# Refining a helical minibinder against a YfcL family protein

A phenylalanine stood out on the surface of the target, a YfcL family protein from Alteromonadaceae. Its ring projected from a helix beside a cluster of acidic side chains, and the site continued along that helix past a tyrosine, a glycine and a valine. The starting binder had 78 residues.

Target sequence: MLPPAAAPQSVVEKIAKIESALDDVVNHGSDDELFIASYLQGHFAVEARQLEMQENATITLLDEKMQESLQQAFANNELEGDDAARVSALWAKLMSESR

Starting binder sequence: SRERRRVRQIIRIIESLMDELEDEDLDDDGREKLEEIREEYEDVARNGADLRALLRVLKKLWQLLVEVLIRQALRARQ

Predicted structure:
């Protein structure tokens, strides 16, 4: 059982919006969109759940943790071709969306 | 092809996560979940390694990893 969120409500709400957007792509997207979203979703789940346990969480910190997680994976050659760029672009799009 | 490349990439990620989870100190429930996921993965691999099926396996591995990491964080606080 996961502990209740300690993070500020604004951070919890942004995380929930991102979760919803990723789930929608996974359920309704093309195979290309599904691959990119599913890859991002794993990294996001790890970082977001841990951040929700922190009272000092911010949306900026979420972005920093996600960038570190993705850069590490890219340096380890997990993705080939333009897929790493597509993952980064999806993350940037999700961070820029207001709702 | 892009599809075949992505299938190979996902297989590598799945196998890396399974190795990582095998190195974790899982309780009996976690080990049972990992074994069930491994059986599903092997079945998917035998049946043509369909990309959507592989991504479902990957999602289950991520969920198990999150459970492990949260449990570790809770133990460290107690």
């Amino acid at each position: 059982m996961l502990p209740p969120a300690a993070a500020p409500q604004s951070v919890v709400e942004k995380i929930a919006k991102i979760e919803s957007a990723l789930d929608d792509v996974v359920n309704h997207g093309s195979d290309d969109e599904l691959f990119i979203a599913s890859y991002l979703q794993g990294h996001f789940a790890v970082e977001a759940r841990q951040l929700e346990m922190q009272e000092n969480a911010t949306i900026t910190l979420l972005d920093e943790k996600m960038q570190e997680s993705l850069q590490q994976a890219f340096a380890n050659n997990e993705l080939e071709g333009d897929d790493a760029a597509r993952v980064s672009a999806l993350w940037a799009k999700l961070m820029s969306e207001s709702r | 092809s892009r599809e075949r490349r992505r299938v190979r990439q996902i297989i590598r990620i799945i196998e890396s996560l399974m190795d990582e989870l095998e190195d974790e100190d899982l309780d009996d429930d976690g080990r049972e979940k990992l074994e069930e996921i491994r059986e599903e993965y092997e079945d998917v691999a035998r049946n043509g390694a369909d990309l959507r099926a592989l991504l479902r396996v990957l999602k289950k591995l991520w969920q198990l990893l999150v459970e492990v990491l949260i449990r570790q964080a809770l133990r460290a606080r107690q």

The binder's first helix laid I10 against that phenylalanine, target F35, and I13 against target Y39, while its R2, R5 and R6 formed salt bridges in the acidic cluster. Its third helix ran from target D31 and L34 past G42 and V46 to R49 and Q50.

All structures and binding effects described here were computed, not measured. Each step applied one or more changes to the best design so far, called the working design, and was judged against it.

Step 1. The R6Y/L69K variant was predicted to engage the target more strongly, and it became the working design. Binder R6 had paired with target D32 and D83 but also sat near the positive R86. The tyrosine stayed against target F35 and hydrogen-bonded to both D32 and R86, and binder R8 gained a salt bridge to target E80. Position 69 only grazed target V46 and Q50 with either side chain. Relief of repulsion at position 6 was a plausible contribution, but neither change was tried alone.

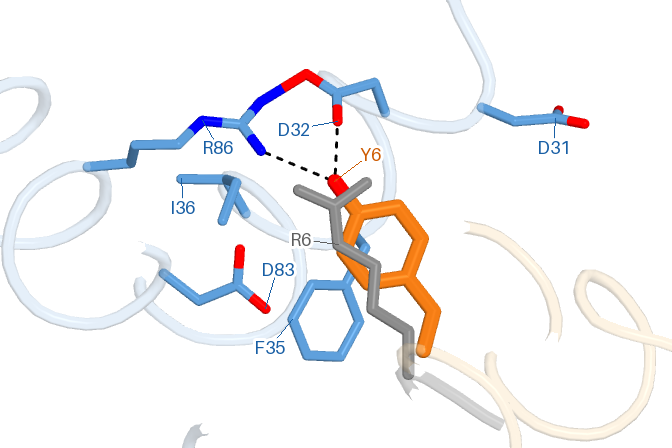
R6Y near target D32, F35, D83 and R86, with the old side chain in gray, the new one in orange and target residues in blue. In every panel, a dashed line is a polar contact in that particular model; the text counts only contacts that most of the models share.

Step 2. Scoring of L58Q placed its predicted binding above the working design, and the change was kept. The leucine had made no stable contact, and the glutamine merely brushed target S38 and Y39. The new contacts appeared on the binder's first helix, where R12 met target E80, I13 reached target F35 and S16 hydrogen-bonded to target E78. The benefit may therefore have come indirectly, through how the helices were seated.

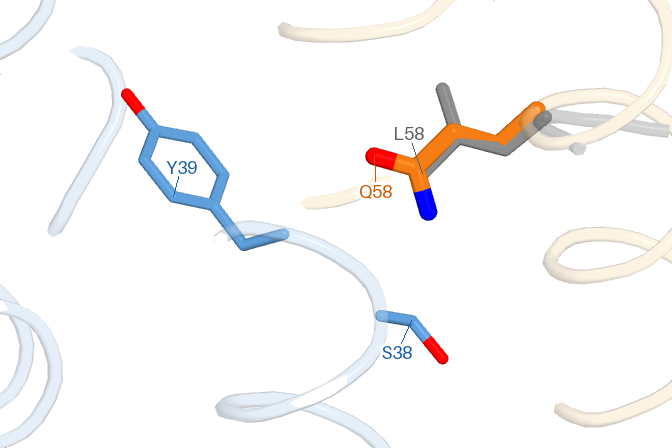
L58Q beside target S38 and Y39.

Step 3. For R2K, the model indicated essentially unaltered binding, so the arginine stayed. The lysine preserved the salt bridge to target D32, though it lost the packing against that residue and lay near target R86. Either positive side chain seemed adequate here.

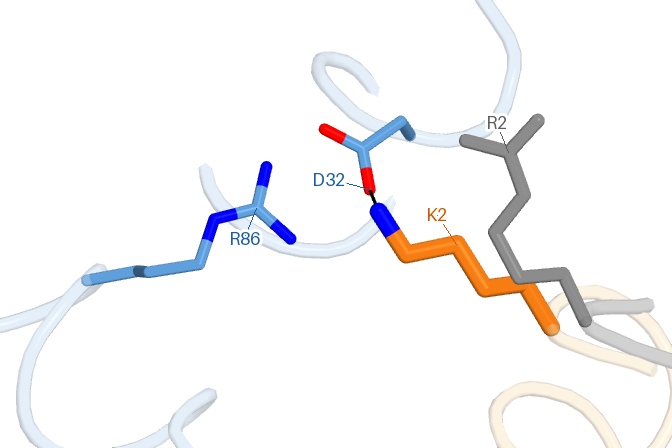
R2K beside target D32 and R86.

Step 4. With Q58R, predicted engagement faded sharply, and the glutamine was retained. The arginine touched more of the target, lying against Y39 and hydrogen-bonding to the backbone of S38 and Y39. However, the contacts that binder R12, I13 and S16 had gained in step 2 all disappeared. Accommodating the long, charged side chain apparently came at the expense of the first helix.

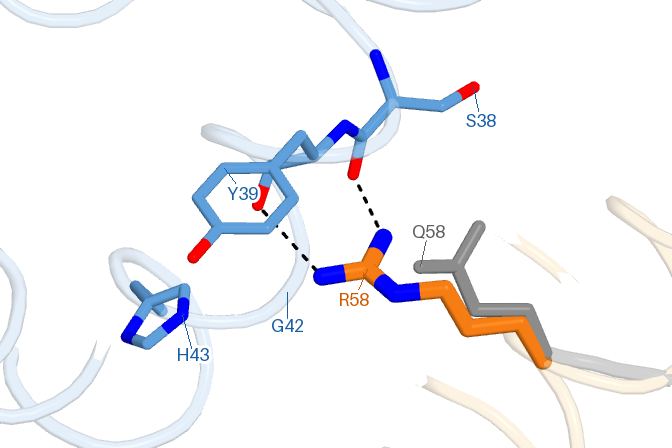
Q58R with target S38, Y39, G42 and H43.

Step 5. Q9H scored far below the working design in predicted binding and was dropped. Binder Q9 had nestled among target F35, L79 and E80, hydrogen-bonding to the E80 backbone and to D83. The histidine variant could not be placed on the target with confidence, so its contacts were unknown. A rigid ring may have been unable to reproduce the bonding geometry of the flexible amide.

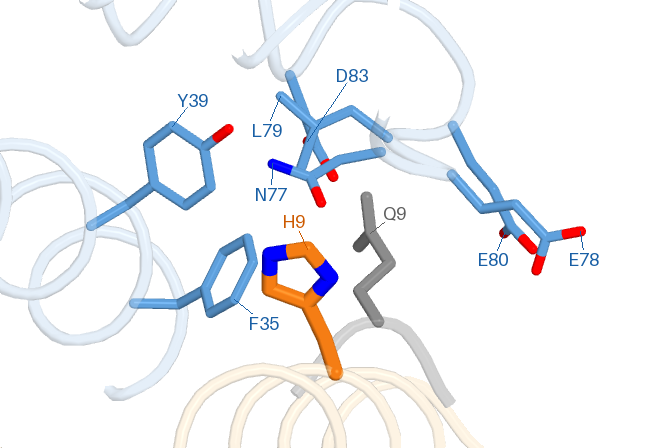
Q9H with target F35, L79, E80 and D83 among the surrounding residues.

Step 6. Modelling of Y6Q/L55E/I70L gave impaired binding, and none of the changes was kept. Binder Q6 still bonded to target D32 and touched F35. The glutamate at 55 lost the leucine's contact with target L34, while the leucine at 70 held on to target L2 and M53 but let go of P3, R49 and Q50. Poorer packing along the third helix was a likely cause, though the individual effects could not be separated.

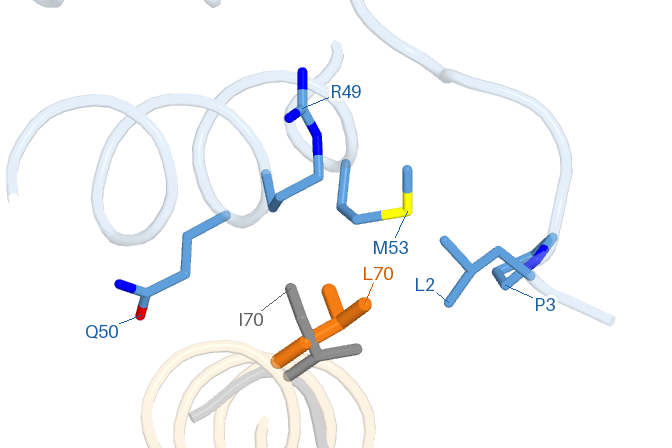
I70L among target L2, P3, R49, Q50 and M53.

Step 7. The I13M/L51N variant's hold on the target was expected to weaken greatly, so the working design stood. The methionine kept target Y39 and E78 but missed F35, and the asparagine withdrew from target D31 until it scarcely made contact. Binder R12, S16 and L65 also lost contacts. Either the loss of isoleucine's branched shape or the loss of a nonpolar side chain at 51 could have been responsible.

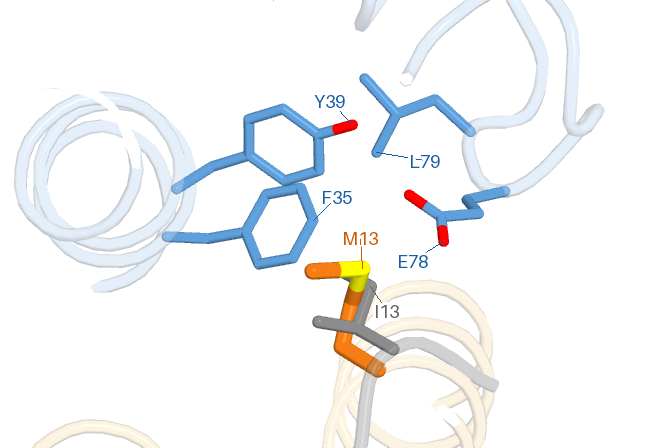
I13M near target F35, Y39, E78 and L79.

Step 8. The calculation placed I70R below the working design, and the isoleucine remained. The arginine still reached target L2, P3 and M53 but lost R49 and Q50, as the leucine had in step 6. Since a neutral and a charged replacement gave up those same contacts, the shape of isoleucine probably mattered.

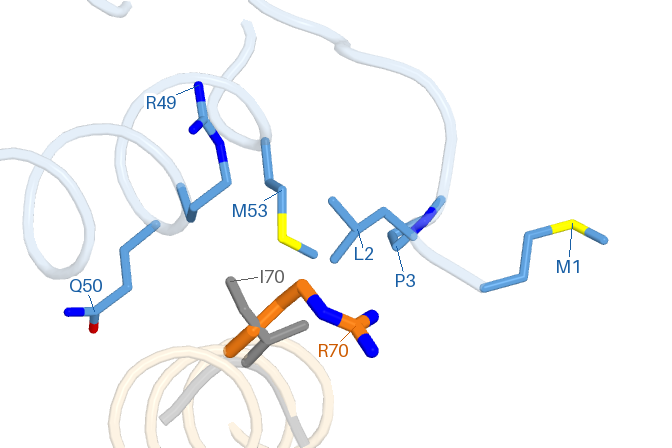
I70R among target L2, P3, R49, Q50 and M53.

Step 9. For L55F, the model returned weaker binding, and the change was discarded. The leucine had rested on target L34 alone, whereas the ring also reached F35 and S38. The added contacts did not explain the decline, though the larger group may have crowded the interface.

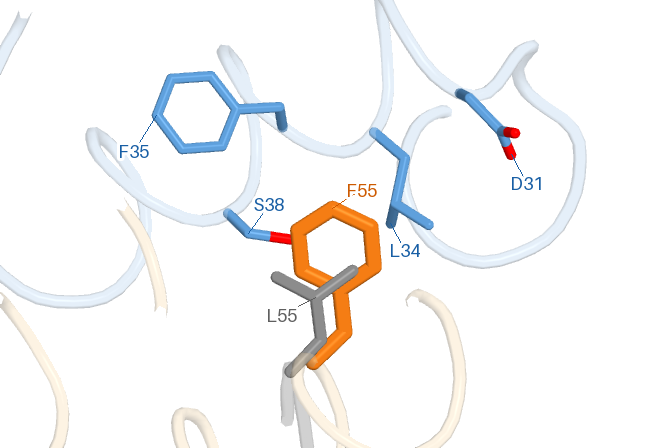
L55F beside target D31, L34, F35 and S38.

Step 10. With I13T, predicted engagement fell steeply, and the isoleucine stayed. It had spanned target F35, Y39 and E78, while the smaller, polar threonine made no lasting contact. Binder Q9, a helical turn away, also lost its hydrogen bonds to target E80 and D83. Threonine is branched like isoleucine, so this position seemed to need nonpolar bulk as well as shape.

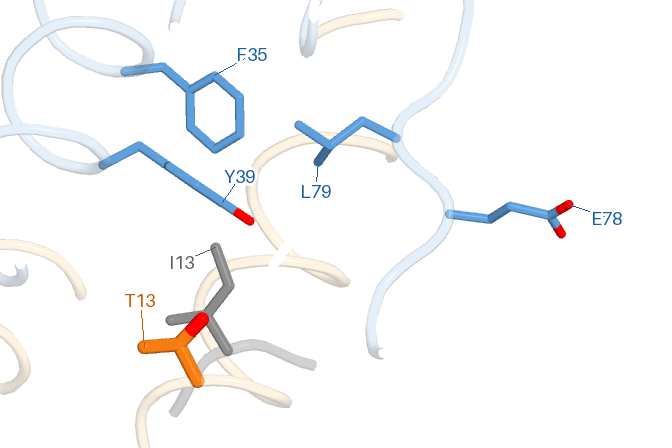
I13T near target F35, Y39, E78 and L79.

Step 11. Scoring put I10L above the working design in predicted binding, and it was carried forward. Both isomers lay against target F35, so the contacts offered no explanation. Leucine may have fitted the ring more comfortably, or its greater preference for helices may have steadied this segment.

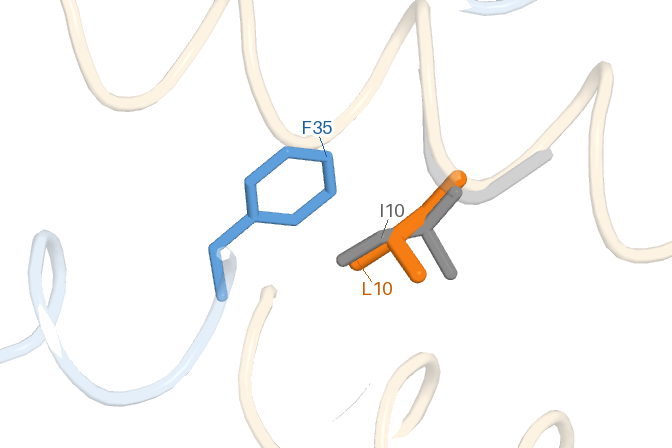
I10L against target F35.

Step 12. The model output for Q9T was reduced binding, so the glutamine was kept. The threonine touched only target F35, giving up L79 and the hydrogen bonds to the E80 backbone and D83, and binder I13 slipped off target F35. The shorter side chain presumably could not reach the target loop. Together with step 10, this suggested that binder positions 9 and 13 supported each other.

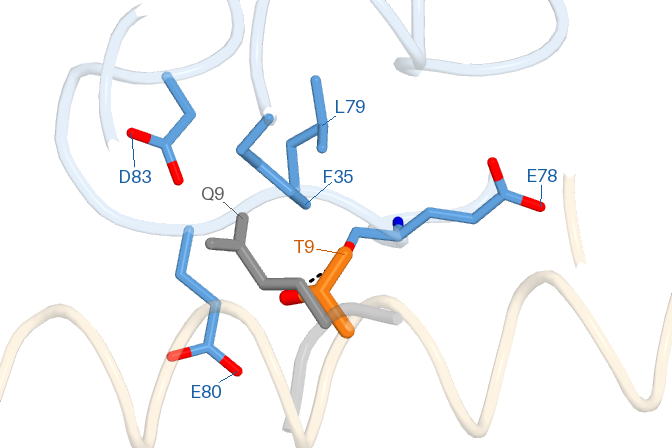
Q9T with target F35, E78, L79, E80 and D83.

Step 13. For D27T/L51F/A73I, engagement was predicted to intensify, and all three changes entered the working design. Binder F51 kept the leucine's contact with target D31 and added F35. Binder I73 reached target Q50 as well as the M53 that alanine had touched. Position 27, in a binder loop, had no settled contact before or after. Broader packing at both ends of the third helix was a reasonable explanation, but no single change could be credited.

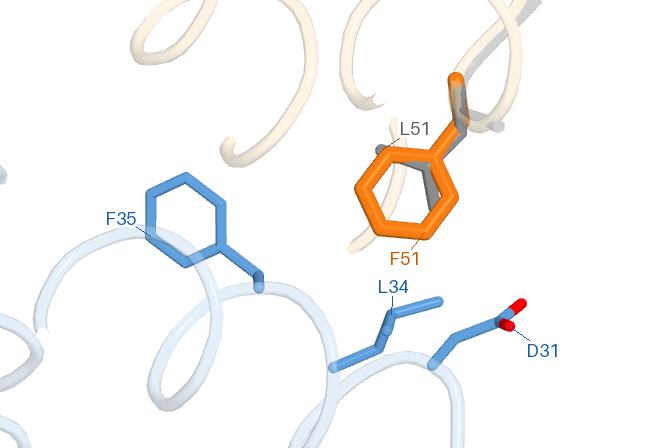
L51F beside target D31, L34 and F35.

Step 14. Y6S scored about level with the working design in predicted binding, and the tyrosine stayed. The serine still touched target F35 but lost the hydrogen bonds to D32 and R86. Those bonds apparently added little, which fitted the idea that any gain at this position in step 1 came from removing the arginine.

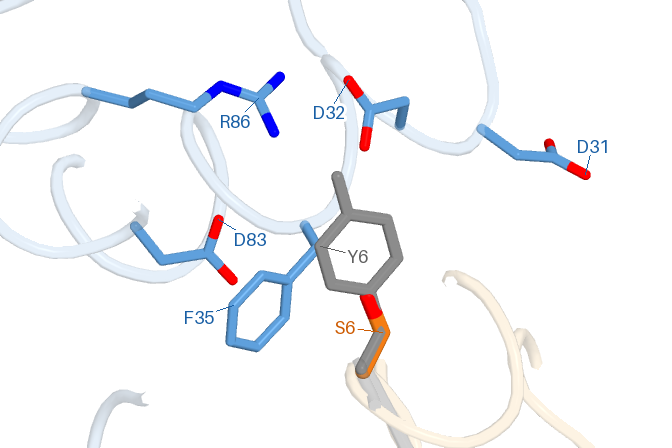
Y6S near target D32, F35, D83 and R86.

Step 15. Modelling of Q9D/F51I showed severely impaired binding, and both changes were rejected. The aspartate kept a hydrogen bond to the backbone of target E80, but it lost the one to D83 and put a negative charge beside both acidic residues. The isoleucine at 51 lost target D31 and F35, and binder R12 no longer lay against target E80. Repulsion and lost packing could each have contributed.

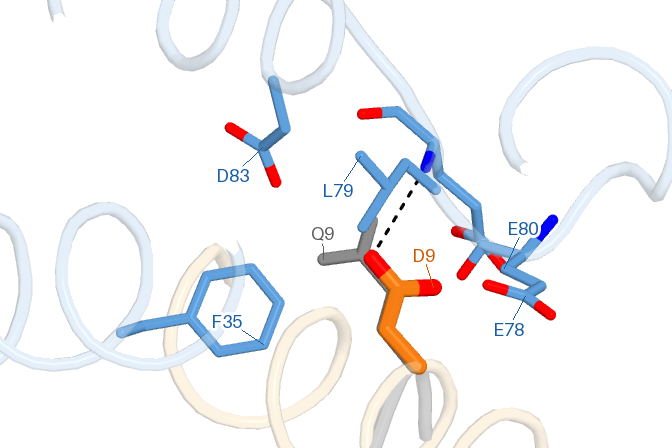
Q9D with target F35, E78, L79, E80 and D83.

Step 16. The R77Y variant's engagement was predicted to hold steady, and the arginine was retained. It had rested on target M53 and hydrogen-bonded to its backbone, whereas the tyrosine lay against target P3. Near the binder's C terminus, one peripheral contact seemed about as useful as the other.

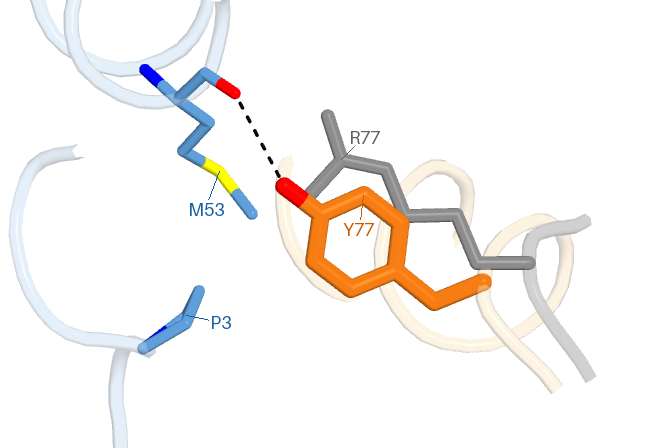
R77Y with target P3 and M53.

Step 17. The calculation placed Y6N roughly even with the working design, which was left unchanged. The asparagine kept the hydrogen bond to target D32 and the contact with F35 but lost the bond to R86. As with serine, a small neutral side chain appeared sufficient.

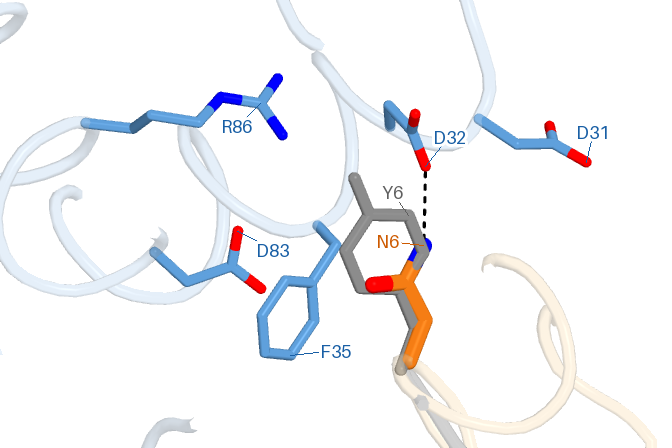
Y6N near target D32, F35, D83 and R86.

The best design overall was the one formed in step 13, carrying R6Y/I10L/D27T/L51F/L58Q/L69K/A73I. Its predicted binding was far better than that of the starting binder, and its interface was modelled with confidence.

Final binder sequence: SRERRYVRQLIRIIESLMDELEDEDLTDDGREKLEEIREEYEDVARNGADFRALLRVQKKLWQLLVEVKIRQILRARQ

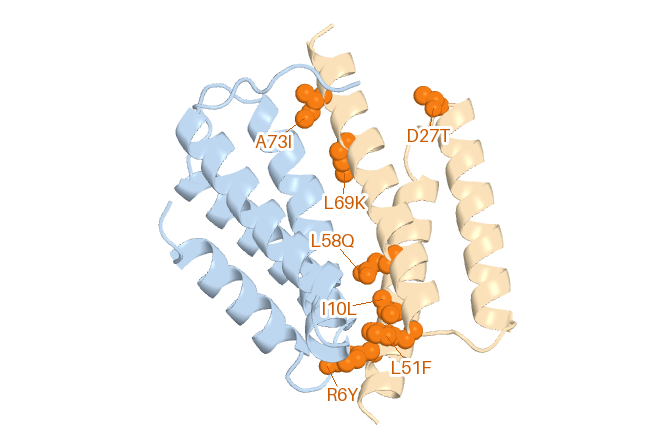
The final complex, with the target in pale blue, the binder in pale orange and the side chains that differ from the start as orange spheres.

The predictions favored a binder that surrounded target F35 with well-fitted nonpolar side chains: leucine at 10, isoleucine at 13 and, on the evidence of combined changes only, phenylalanine at 51. They also favored glutamine at 9, neutral and long enough to bond to the target's E80 backbone and D83. Binder arginines complemented the acidic cluster, and lysine served about equally well at position 2. Position 6, close to target R86, accepted tyrosine, serine or asparagine.

Along the third helix, the preferred residues were leucine at 55, glutamine at 58 and isoleucine at 70. Binder W62 and V66 covered the surface around target V46 but were never varied, I73 extended the packing at target Q50 and M53, and position 77 tolerated a swap. The predictions argued against a short, ring-shaped or probably an acidic residue at 9, a small polar one at 13, an aromatic ring at 55 and arginine at 58 or 70. Extra contact alone was a poor guide, since the largest predicted losses with interpretable structures all disturbed the first helix's hold on the target loop from E78 to E80.